# Mutating a helical minibinder against a DUF866 protein

A tyrosine on a strand was the landmark of this site, with small residues beside it and acidic loops nearby. It belonged to the target, a DUF866-domain-containing protein from Neocallimastigaceae, and an 86-residue minibinder faced it with two helices.

Target sequence: MGRFQIQWKMYKENVSKIKPVDNEWEIKFKCEKCDEISNTFAVVDGDEEMEIPGSRGVSNLVIKCKSCKSNGNVNIEKNSIQAYDDENENFKPLVNMECRGLIPEEWNISGMFEGEGSSENKIEEIELEDREWSGYDEENDAAILISDVDYQIKKIK

Starting binder sequence: QYQQRERRRQQRRLQRQLKQILKLMIILIDLLQEMEQQARQGHSSESSSAKAAKQRRRARILMKLLALMIPQFVRRMKRFAQQQQQ

Co-folded model of the target and the binder:
Amino acid sequence: MGRFQIQWKMYKENVSKIKPVDNEWEIKFKCEKCDEISNTFAVVDGDEEMEIPGSRGVSNLVIKCKSCKSNGNVNIEKNSIQAYDDENENFKPLVNMECRGLIPEEWNISGMFEGEGSSENKIEEIELEDREWSGYDEENDAAILISDVDYQIKKIK
Amino acid sequence: QYQQRERRRQQRRLQRQLKQILKLMIILIDLLQEMEQQARQGHSSESSSAKAAKQRRRARILMKLLALMIPQFVRRMKRFAQQQQQ
Repeated sequence: MGRFQIQWKMYKENVSKIKPVDNEWEIKFKCEKCDEISNTFAVVDGDEEMEIPGSRGVSNLVIKCKSCKSNGNVNIEKNSIQAYDDENENFKPLVNMECRGLIPEEWNISGMFEGEGSSENKIEEIELEDREWSGYDEENDAAILISDVDYQIKKIK
Repeated sequence: QYQQRERRRQQRRLQRQLKQILKLMIILIDLLQEMEQQARQGHSSESSSAKAAKQRRRARILMKLLALMIPQFVRRMKRFAQQQQQ
């Protein structure tokens, strides 16, 4: 069982505390036993419960390897989601996940994000799939700019 | 089947981006019309001059933002159209 962290970075103007609206993560996994990498992204819903085969426990996602038939499972660590608020484009933690029999290889950035403008007003419907986003903050007469979005996945202790 | 759902998802994204651009254009057009009406009536007080300065700043911000968003949207549209050759 391994613990992994998605870390991300971005350039931003006139917006702070950028975080995902949902607890859903599109992840491409490698089987830890046979090293087969899935050709599709799995959706890990951090609020979902799936029965682990041969166990009384549950996890957010259960995957059986098509090649070696081993079972793997994934849990998004509760309360591990952190908002991005760095001003120097440093990688910062976004979310932690626990993986048994699986190694997360790739994150498909999707879904909606939200943040705060300079008066702590809510900035909604931020989409980062293209690694950039622009919007207008009418309350503060400001252009919201996000660019150079990147991520990495690190094994953590 | 997966390709059809992905195409529809990307189409919806483009539609949201277009709606955002159109919303900003409408805001800018309304602002420019207000600025024209203010100019016809003249500036007779400090309050009117300060309002006009604020309107000009807002218009500049909106024009700069649209200058960023429209080319970005056009590039995304071109990529989407090229992918539909299949």

All structures and outcomes here were computed, so each statement about binding is a prediction and not a measurement.

At the start, the target's tyrosine, Tyr136, was surrounded by the binder's Leu24 from helix 1 and Ile61, Leu62 and Leu65 from helix 2. Binder arginines paired with the target's Glu127, Glu129, Asp130 and Asp141. Each trial mutated the working design, meaning the best one so far, and was compared with it.

## Trial 1: Y2F

Y2F removed the hydroxyl from the binder's Tyr2, which sat at the start of helix 1 and had no lasting contact with the target. By the model, the variant was about as likely to bind as before. Phe2 made no lasting contact either, so the hydroxyl probably had nothing to contribute. The mutation was not kept.

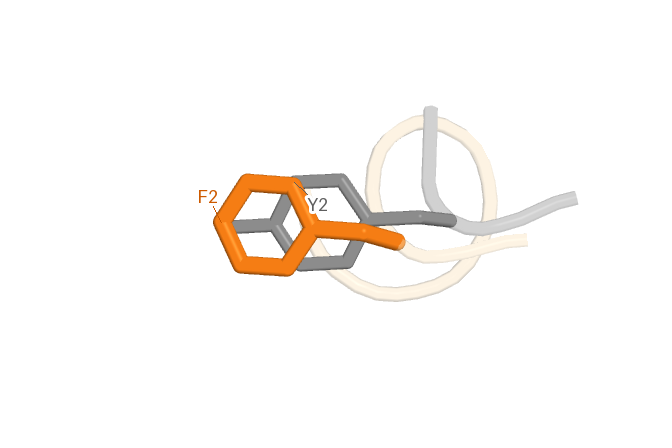
Y2F, with no target residue near enough to draw; close-ups show the old side chain in gray, the new one in orange and target residues in blue. Throughout, dashed lines are the polar contacts of just the one model drawn; the description keeps to bonds found in a majority of the models.

## Trial 2: L24V and L65Q

L24V shortened a helix 1 leucine that rested on the target's Tyr136. L65Q put an amide in place of a helix 2 leucine lying against the target's Gly135, Tyr136 and Ala143. The model judged the pair less likely to bind, and both were dropped.

Val24 only grazed the tyrosine. Gln65 kept the leucine's neighbors and added a hydrogen bond to the backbone of the target's Gly135. Thinner nonpolar cover around the ring may have outweighed that bond, though the cost could not be assigned to either mutation.

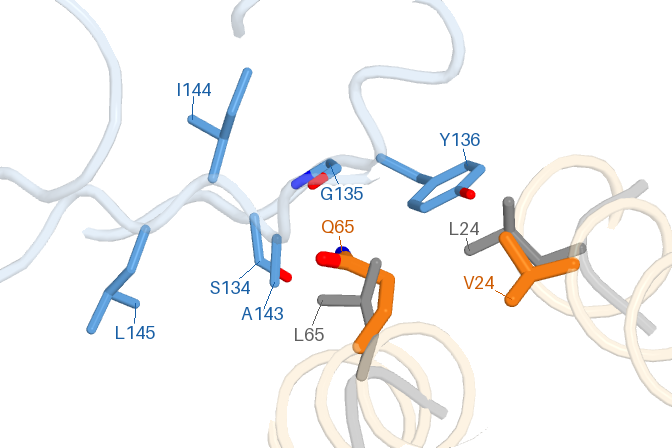
L65Q and L24V beside the target's Ser134, Gly135, Tyr136, Ala143, Ile144 and Leu145.

## Trial 3: R58Q

The binder's Arg58, on helix 2, lay against the target's Asp141 and formed a salt bridge with it. R58Q removed the charge, and the predicted likelihood of binding held steady. Gln58 made a hydrogen bond to the target's Tyr136 instead. Either that bond compensated or the salt bridge was worth little. The working design kept its arginine.

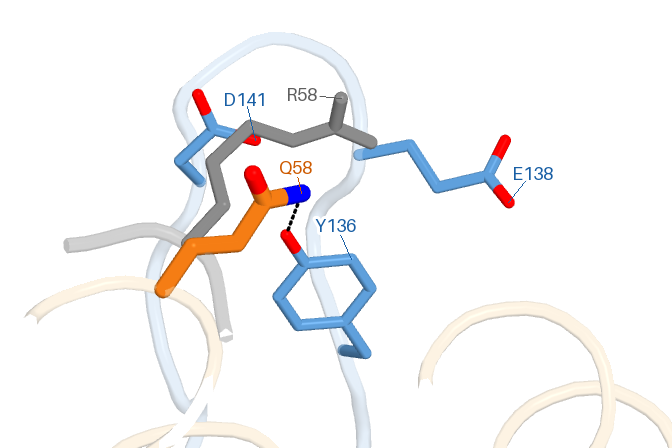
R58Q with the target's Tyr136, Glu138 and Asp141.

## Trial 4: R58K

R58K replaced the same partner of the target's Asp141 with a shorter side chain that was still positive. This variant was neither more nor less likely to bind, by the model, and was not adopted. Lys58 merely brushed the target's Tyr136 and Asp141. Since it lost the salt bridge without a replacement bond, the simpler reading was that the bridge mattered little.

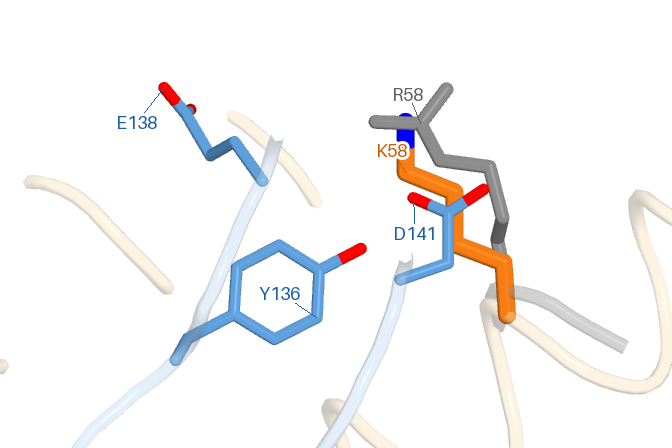
R58K with the target's Tyr136, Glu138 and Asp141.

## Trial 5: E6Q and R16I

On helix 1, E6Q neutralized a glutamate close to the like charge of the target's Glu129. R16I replaced an arginine that leaned on the target's Met112 and paired with its Glu127. Binding became less likely in the model, so neither mutation was carried forward.

Gln6 found a hydrogen bond to the target's Glu26, while Ile16 hardly reached the target's Met112, Glu125 and Glu127. The lost arginine contacts may have cost more than any relief of repulsion gained, but this trial could not separate the two.

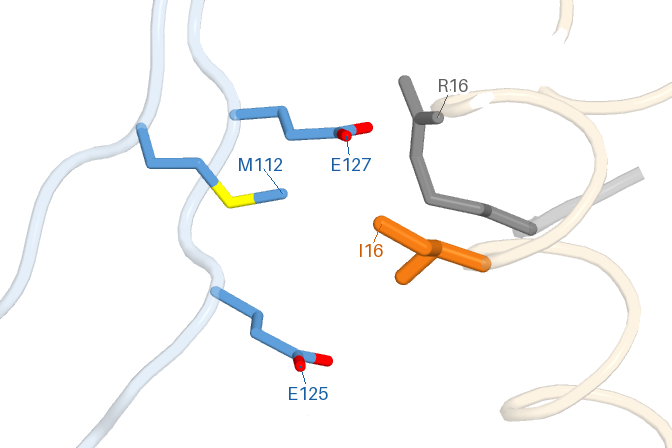
R16I near the target's Met112, Glu125 and Glu127.

## Trial 6: R13F and L24A

The binder's Arg13, on helix 1, lay along the target's Glu127 and Glu129 and made salt bridges to Glu129 and Asp130. R13F made it aromatic, while L24A trimmed the leucine on the target's Tyr136. Together they left the design less likely to bind, by the model, and were discarded.

Phe13 still rested on the target's Glu127 but could not pair with the carboxylates, and Ala24 had no lasting contact. Either loss could have explained the result.

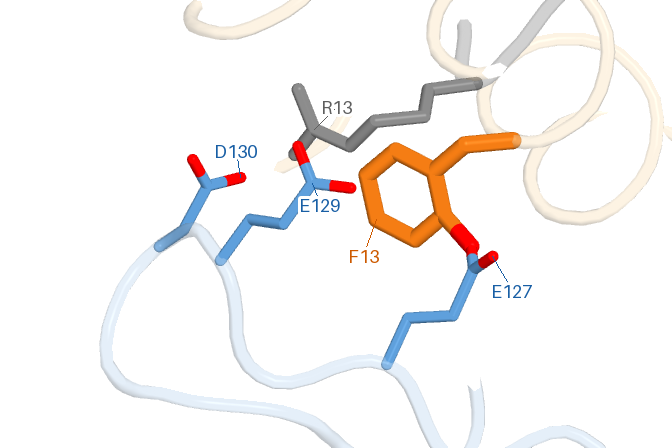
R13F among the target's Glu127, Glu129 and Asp130.

## Trial 7: L62Y and M69T

On helix 2, L62Y enlarged a leucine that sat against the target's Tyr136, and M69T replaced a methionine that only skimmed the target's Ser134. The model rated this variant far less likely to bind, and the working design stood.

The binder could not be placed reliably, leaving no new contacts to interpret. A tyrosine might have crowded the target's ring, or the β-branched threonine might have weakened the helix, but both were conjectures.

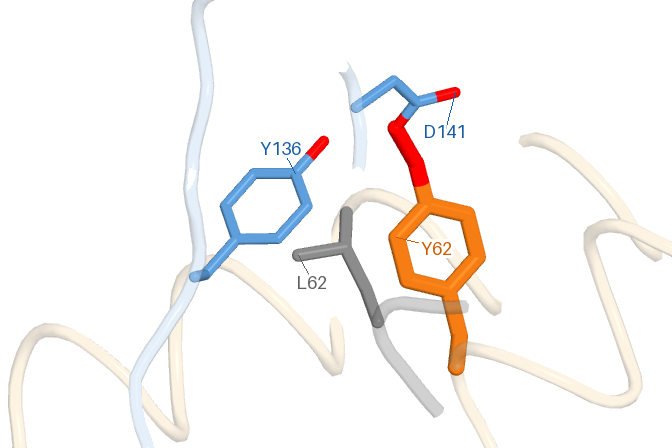
L62Y, drawn with the target's Tyr136 and Asp141.

## Trial 8: R16Q

R16Q changed only the binder arginine that contacted the target's Met112 and Glu127, this time to a neutral polar residue. The result was a design predicted to be less likely to bind, and Arg16 stayed.

Gln16 made only glancing contact with those target residues. Other pairings shifted too, including the loss of the bridge from the binder's Arg13 to the target's Asp130. Isoleucine and glutamine both lacked arginine's reach and charge, which suggested that position 16 benefited from a long, positive side chain.

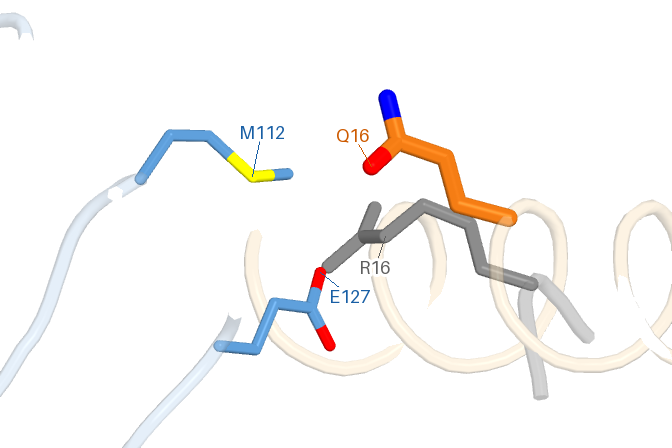
R16Q beside the target's Met112 and Glu127.

## Trial 9: K23R and R76S

K23R altered a helix 1 lysine with no lasting target contact. R76S shortened a helix 2 arginine that lay against the target's Asp130 in a salt bridge. By the model, the double mutant was more likely to bind, and it became the working design.

Arg23 reached the target's Glu138 to form a new salt bridge, while Ser76 held on to Asp130 through a hydrogen bond. The new pairing may have helped, as may easing a crowd of arginines around Asp130. Neither mutation was tested alone, so the gain belonged to the pair.

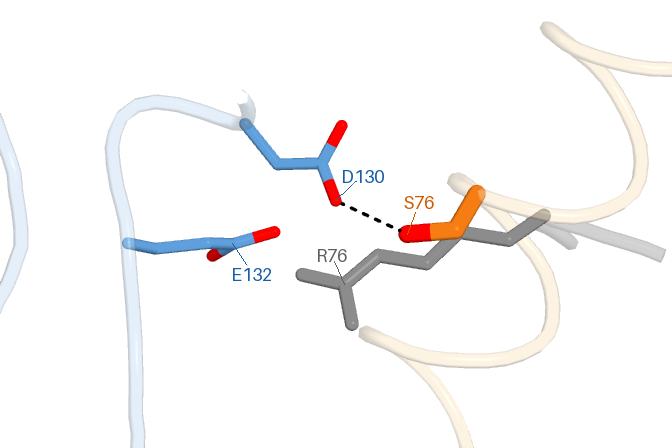
R76S with the target's Asp130 and Glu132.

## Trial 10: I61N

In the working design, Ile61 on helix 2 nestled against the target's Tyr136, Asp141, Ala142 and Ala143. I61N substituted a smaller, polar side chain. The modelled likelihood of binding fell sharply, and the mutation was rejected.

Asn61 retained only a faint contact with the target's Asp141. A surface formed by an aromatic ring and alanine methyl groups suits a nonpolar partner, so the loss of that packing was the likely cause.

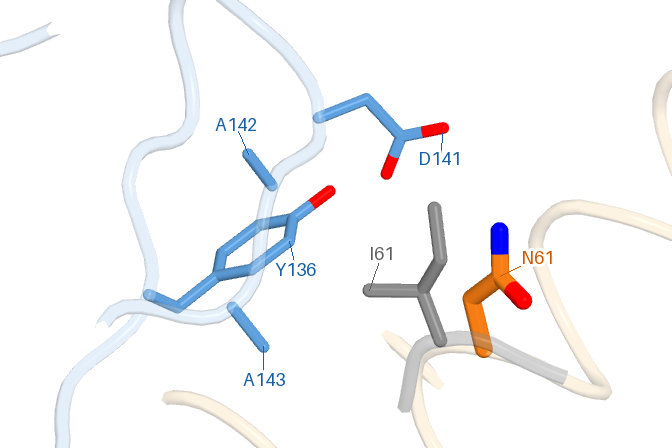
I61N facing the target's Tyr136, Asp141, Ala142 and Ala143.

## Trial 11: R9Y

R9Y placed a tyrosine on helix 1 where the binder's Arg9 had formed a salt bridge with the target's Glu129. This made the design far less likely to bind, by the model, and it was set aside.

Tyr9 lay against the target's Glu129 and hydrogen-bonded both to it and to the backbone of Gly111, while the binder's Gln10 lost its own bond to Glu129. Neutral contacts apparently could not replace a positive charge beside this acidic loop.

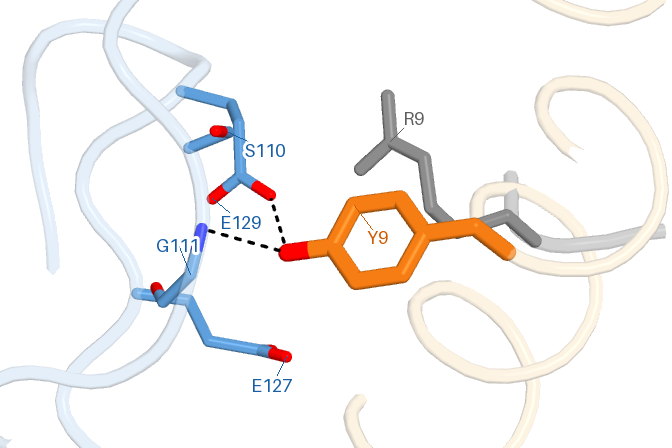
R9Y near the target's Ser110, Gly111, Glu127 and Glu129.

## Trial 12: R9G and R58K

R9G removed the side chain that paired with the target's Glu129. R58K replaced an arginine that now hydrogen-bonded to the target's Tyr136 as well as pairing with Asp141. The model found the combination less likely to bind, and it went no further.

Gly9 had no lasting contact, Lys58 scarcely met its target neighbors, and the binder's Gln10 again let go of the target's Glu129. R58K alone had been neutral in the starting design, which pointed toward R9G. Lost charge fitted both substitutions at position 9, though the contacts did not explain why tyrosine fared worse.

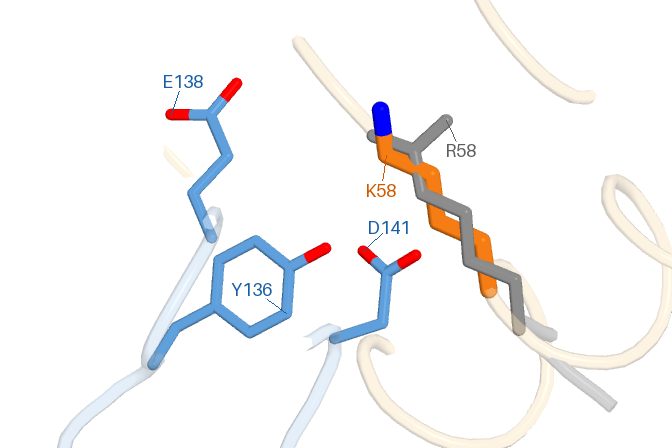
R58K alongside the target's Tyr136, Glu138 and Asp141.

## Trial 13: L62I

L62I moved the branch point of the binder's Leu62, which rested on the target's Tyr136. The prediction for binding was essentially unchanged. Ile62 sat against the same ring, suggesting that either aliphatic shape could serve there. The leucine was retained.

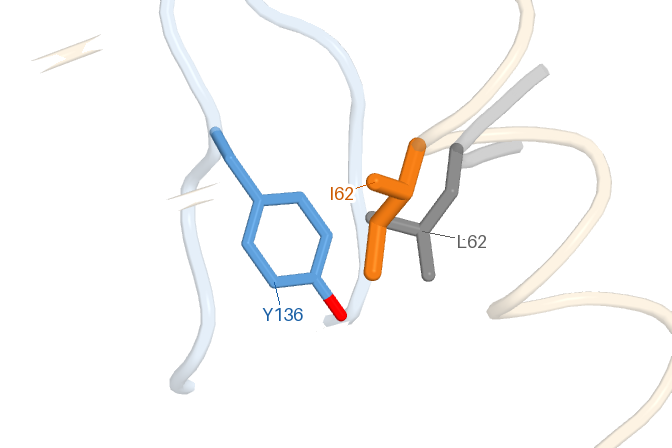
L62I against the target's Tyr136.

## Trial 14: Q20R

The binder's Gln20, on helix 1, had initially hydrogen-bonded to the backbone of the target's Ser134, but had no lasting contact in the working design. Q20R lengthened it and added a positive charge. The variant was more likely to bind, by the model, and took over as the working design.

Arg20 lay against the target's Trp133 and hydrogen-bonded to the Ser134 backbone. Arginine can rest on an aromatic ring while donating hydrogen bonds, and that combination probably accounted for the gain.

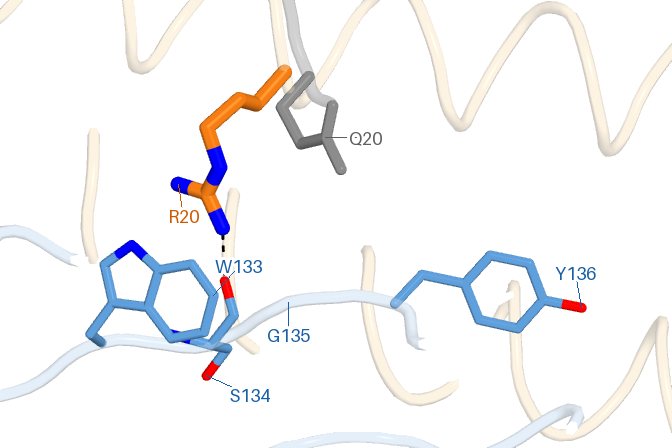
Q20R beside the target's Trp133, Ser134, Gly135 and Tyr136.

## Trial 15: Y2F

Y2F was applied to the updated working design, where the binder's Tyr2 still had no lasting target contact. The model rated it about equally likely to bind, and it was not kept. Phe2 stayed off the interface. New contacts from the binder's Ile61 to the target's Ala142, and from its Leu68 to the target's Leu145, brought no evident benefit.

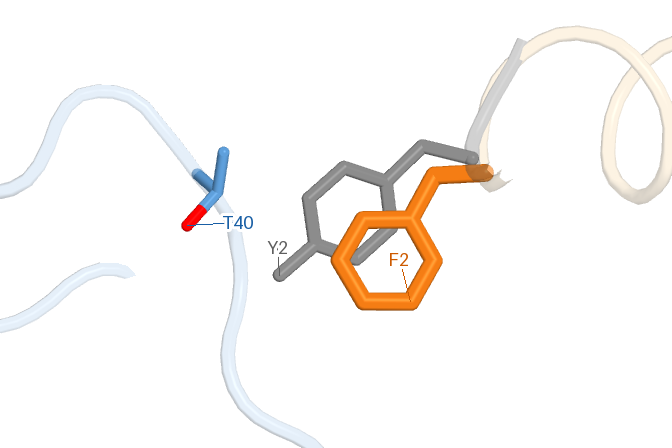
Y2F with the target's Thr40.

## The resulting design

The best design came from trial 14 and carried Q20R, K23R and R76S. By the model, it was far more likely to bind than the starting design, and its interface was predicted with confidence.

Final binder sequence: QYQQRERRRQQRRLQRQLKRILRLMIILIDLLQEMEQQARQGHSSESSSAKAAKQRRRARILMKLLALMIPQFVRSMKRFAQQQQQ

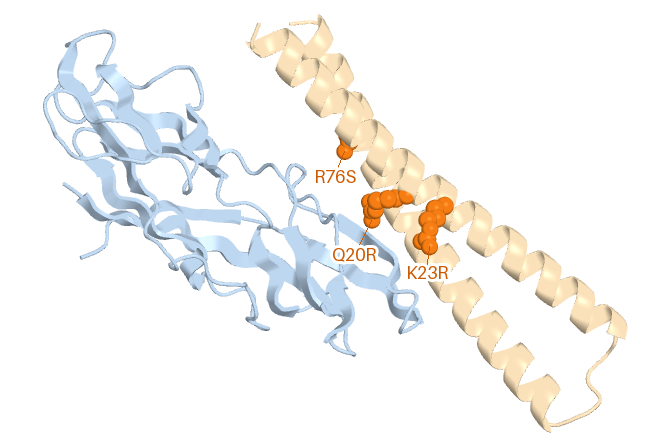
The whole final complex, with the target in pale blue, the binder in pale orange and side chains that differ from the start as orange spheres.

## What this target wants from a binder

The predictions favored aliphatic packing around the target's Tyr136 and Ala143. Binder Ile61 had the clearest support, and position 62 accepted leucine or isoleucine. Leu24 and Leu65 completed the patch, though they were only changed alongside other residues.

Along the target's acidic Glu127, Glu129 and Asp130, the predictions favored arginine at binder positions 9 and 16, and more tentatively at 13. Arg20 suited the target's Trp133 and neighboring backbone. Arg23 and Ser76 were favored as a pair. Neither Arg9 nor Arg23 showed a lasting contact in the final model, so their precise roles remained uncertain. Binder positions 2 and 58 tolerated the substitutions tried on their own.

The changes to avoid, by the model, were a small polar residue at 61, neutral residues at 9 or 16, and L62Y combined with M69T. Shortening Leu24 also appeared only in designs predicted to be less likely to bind.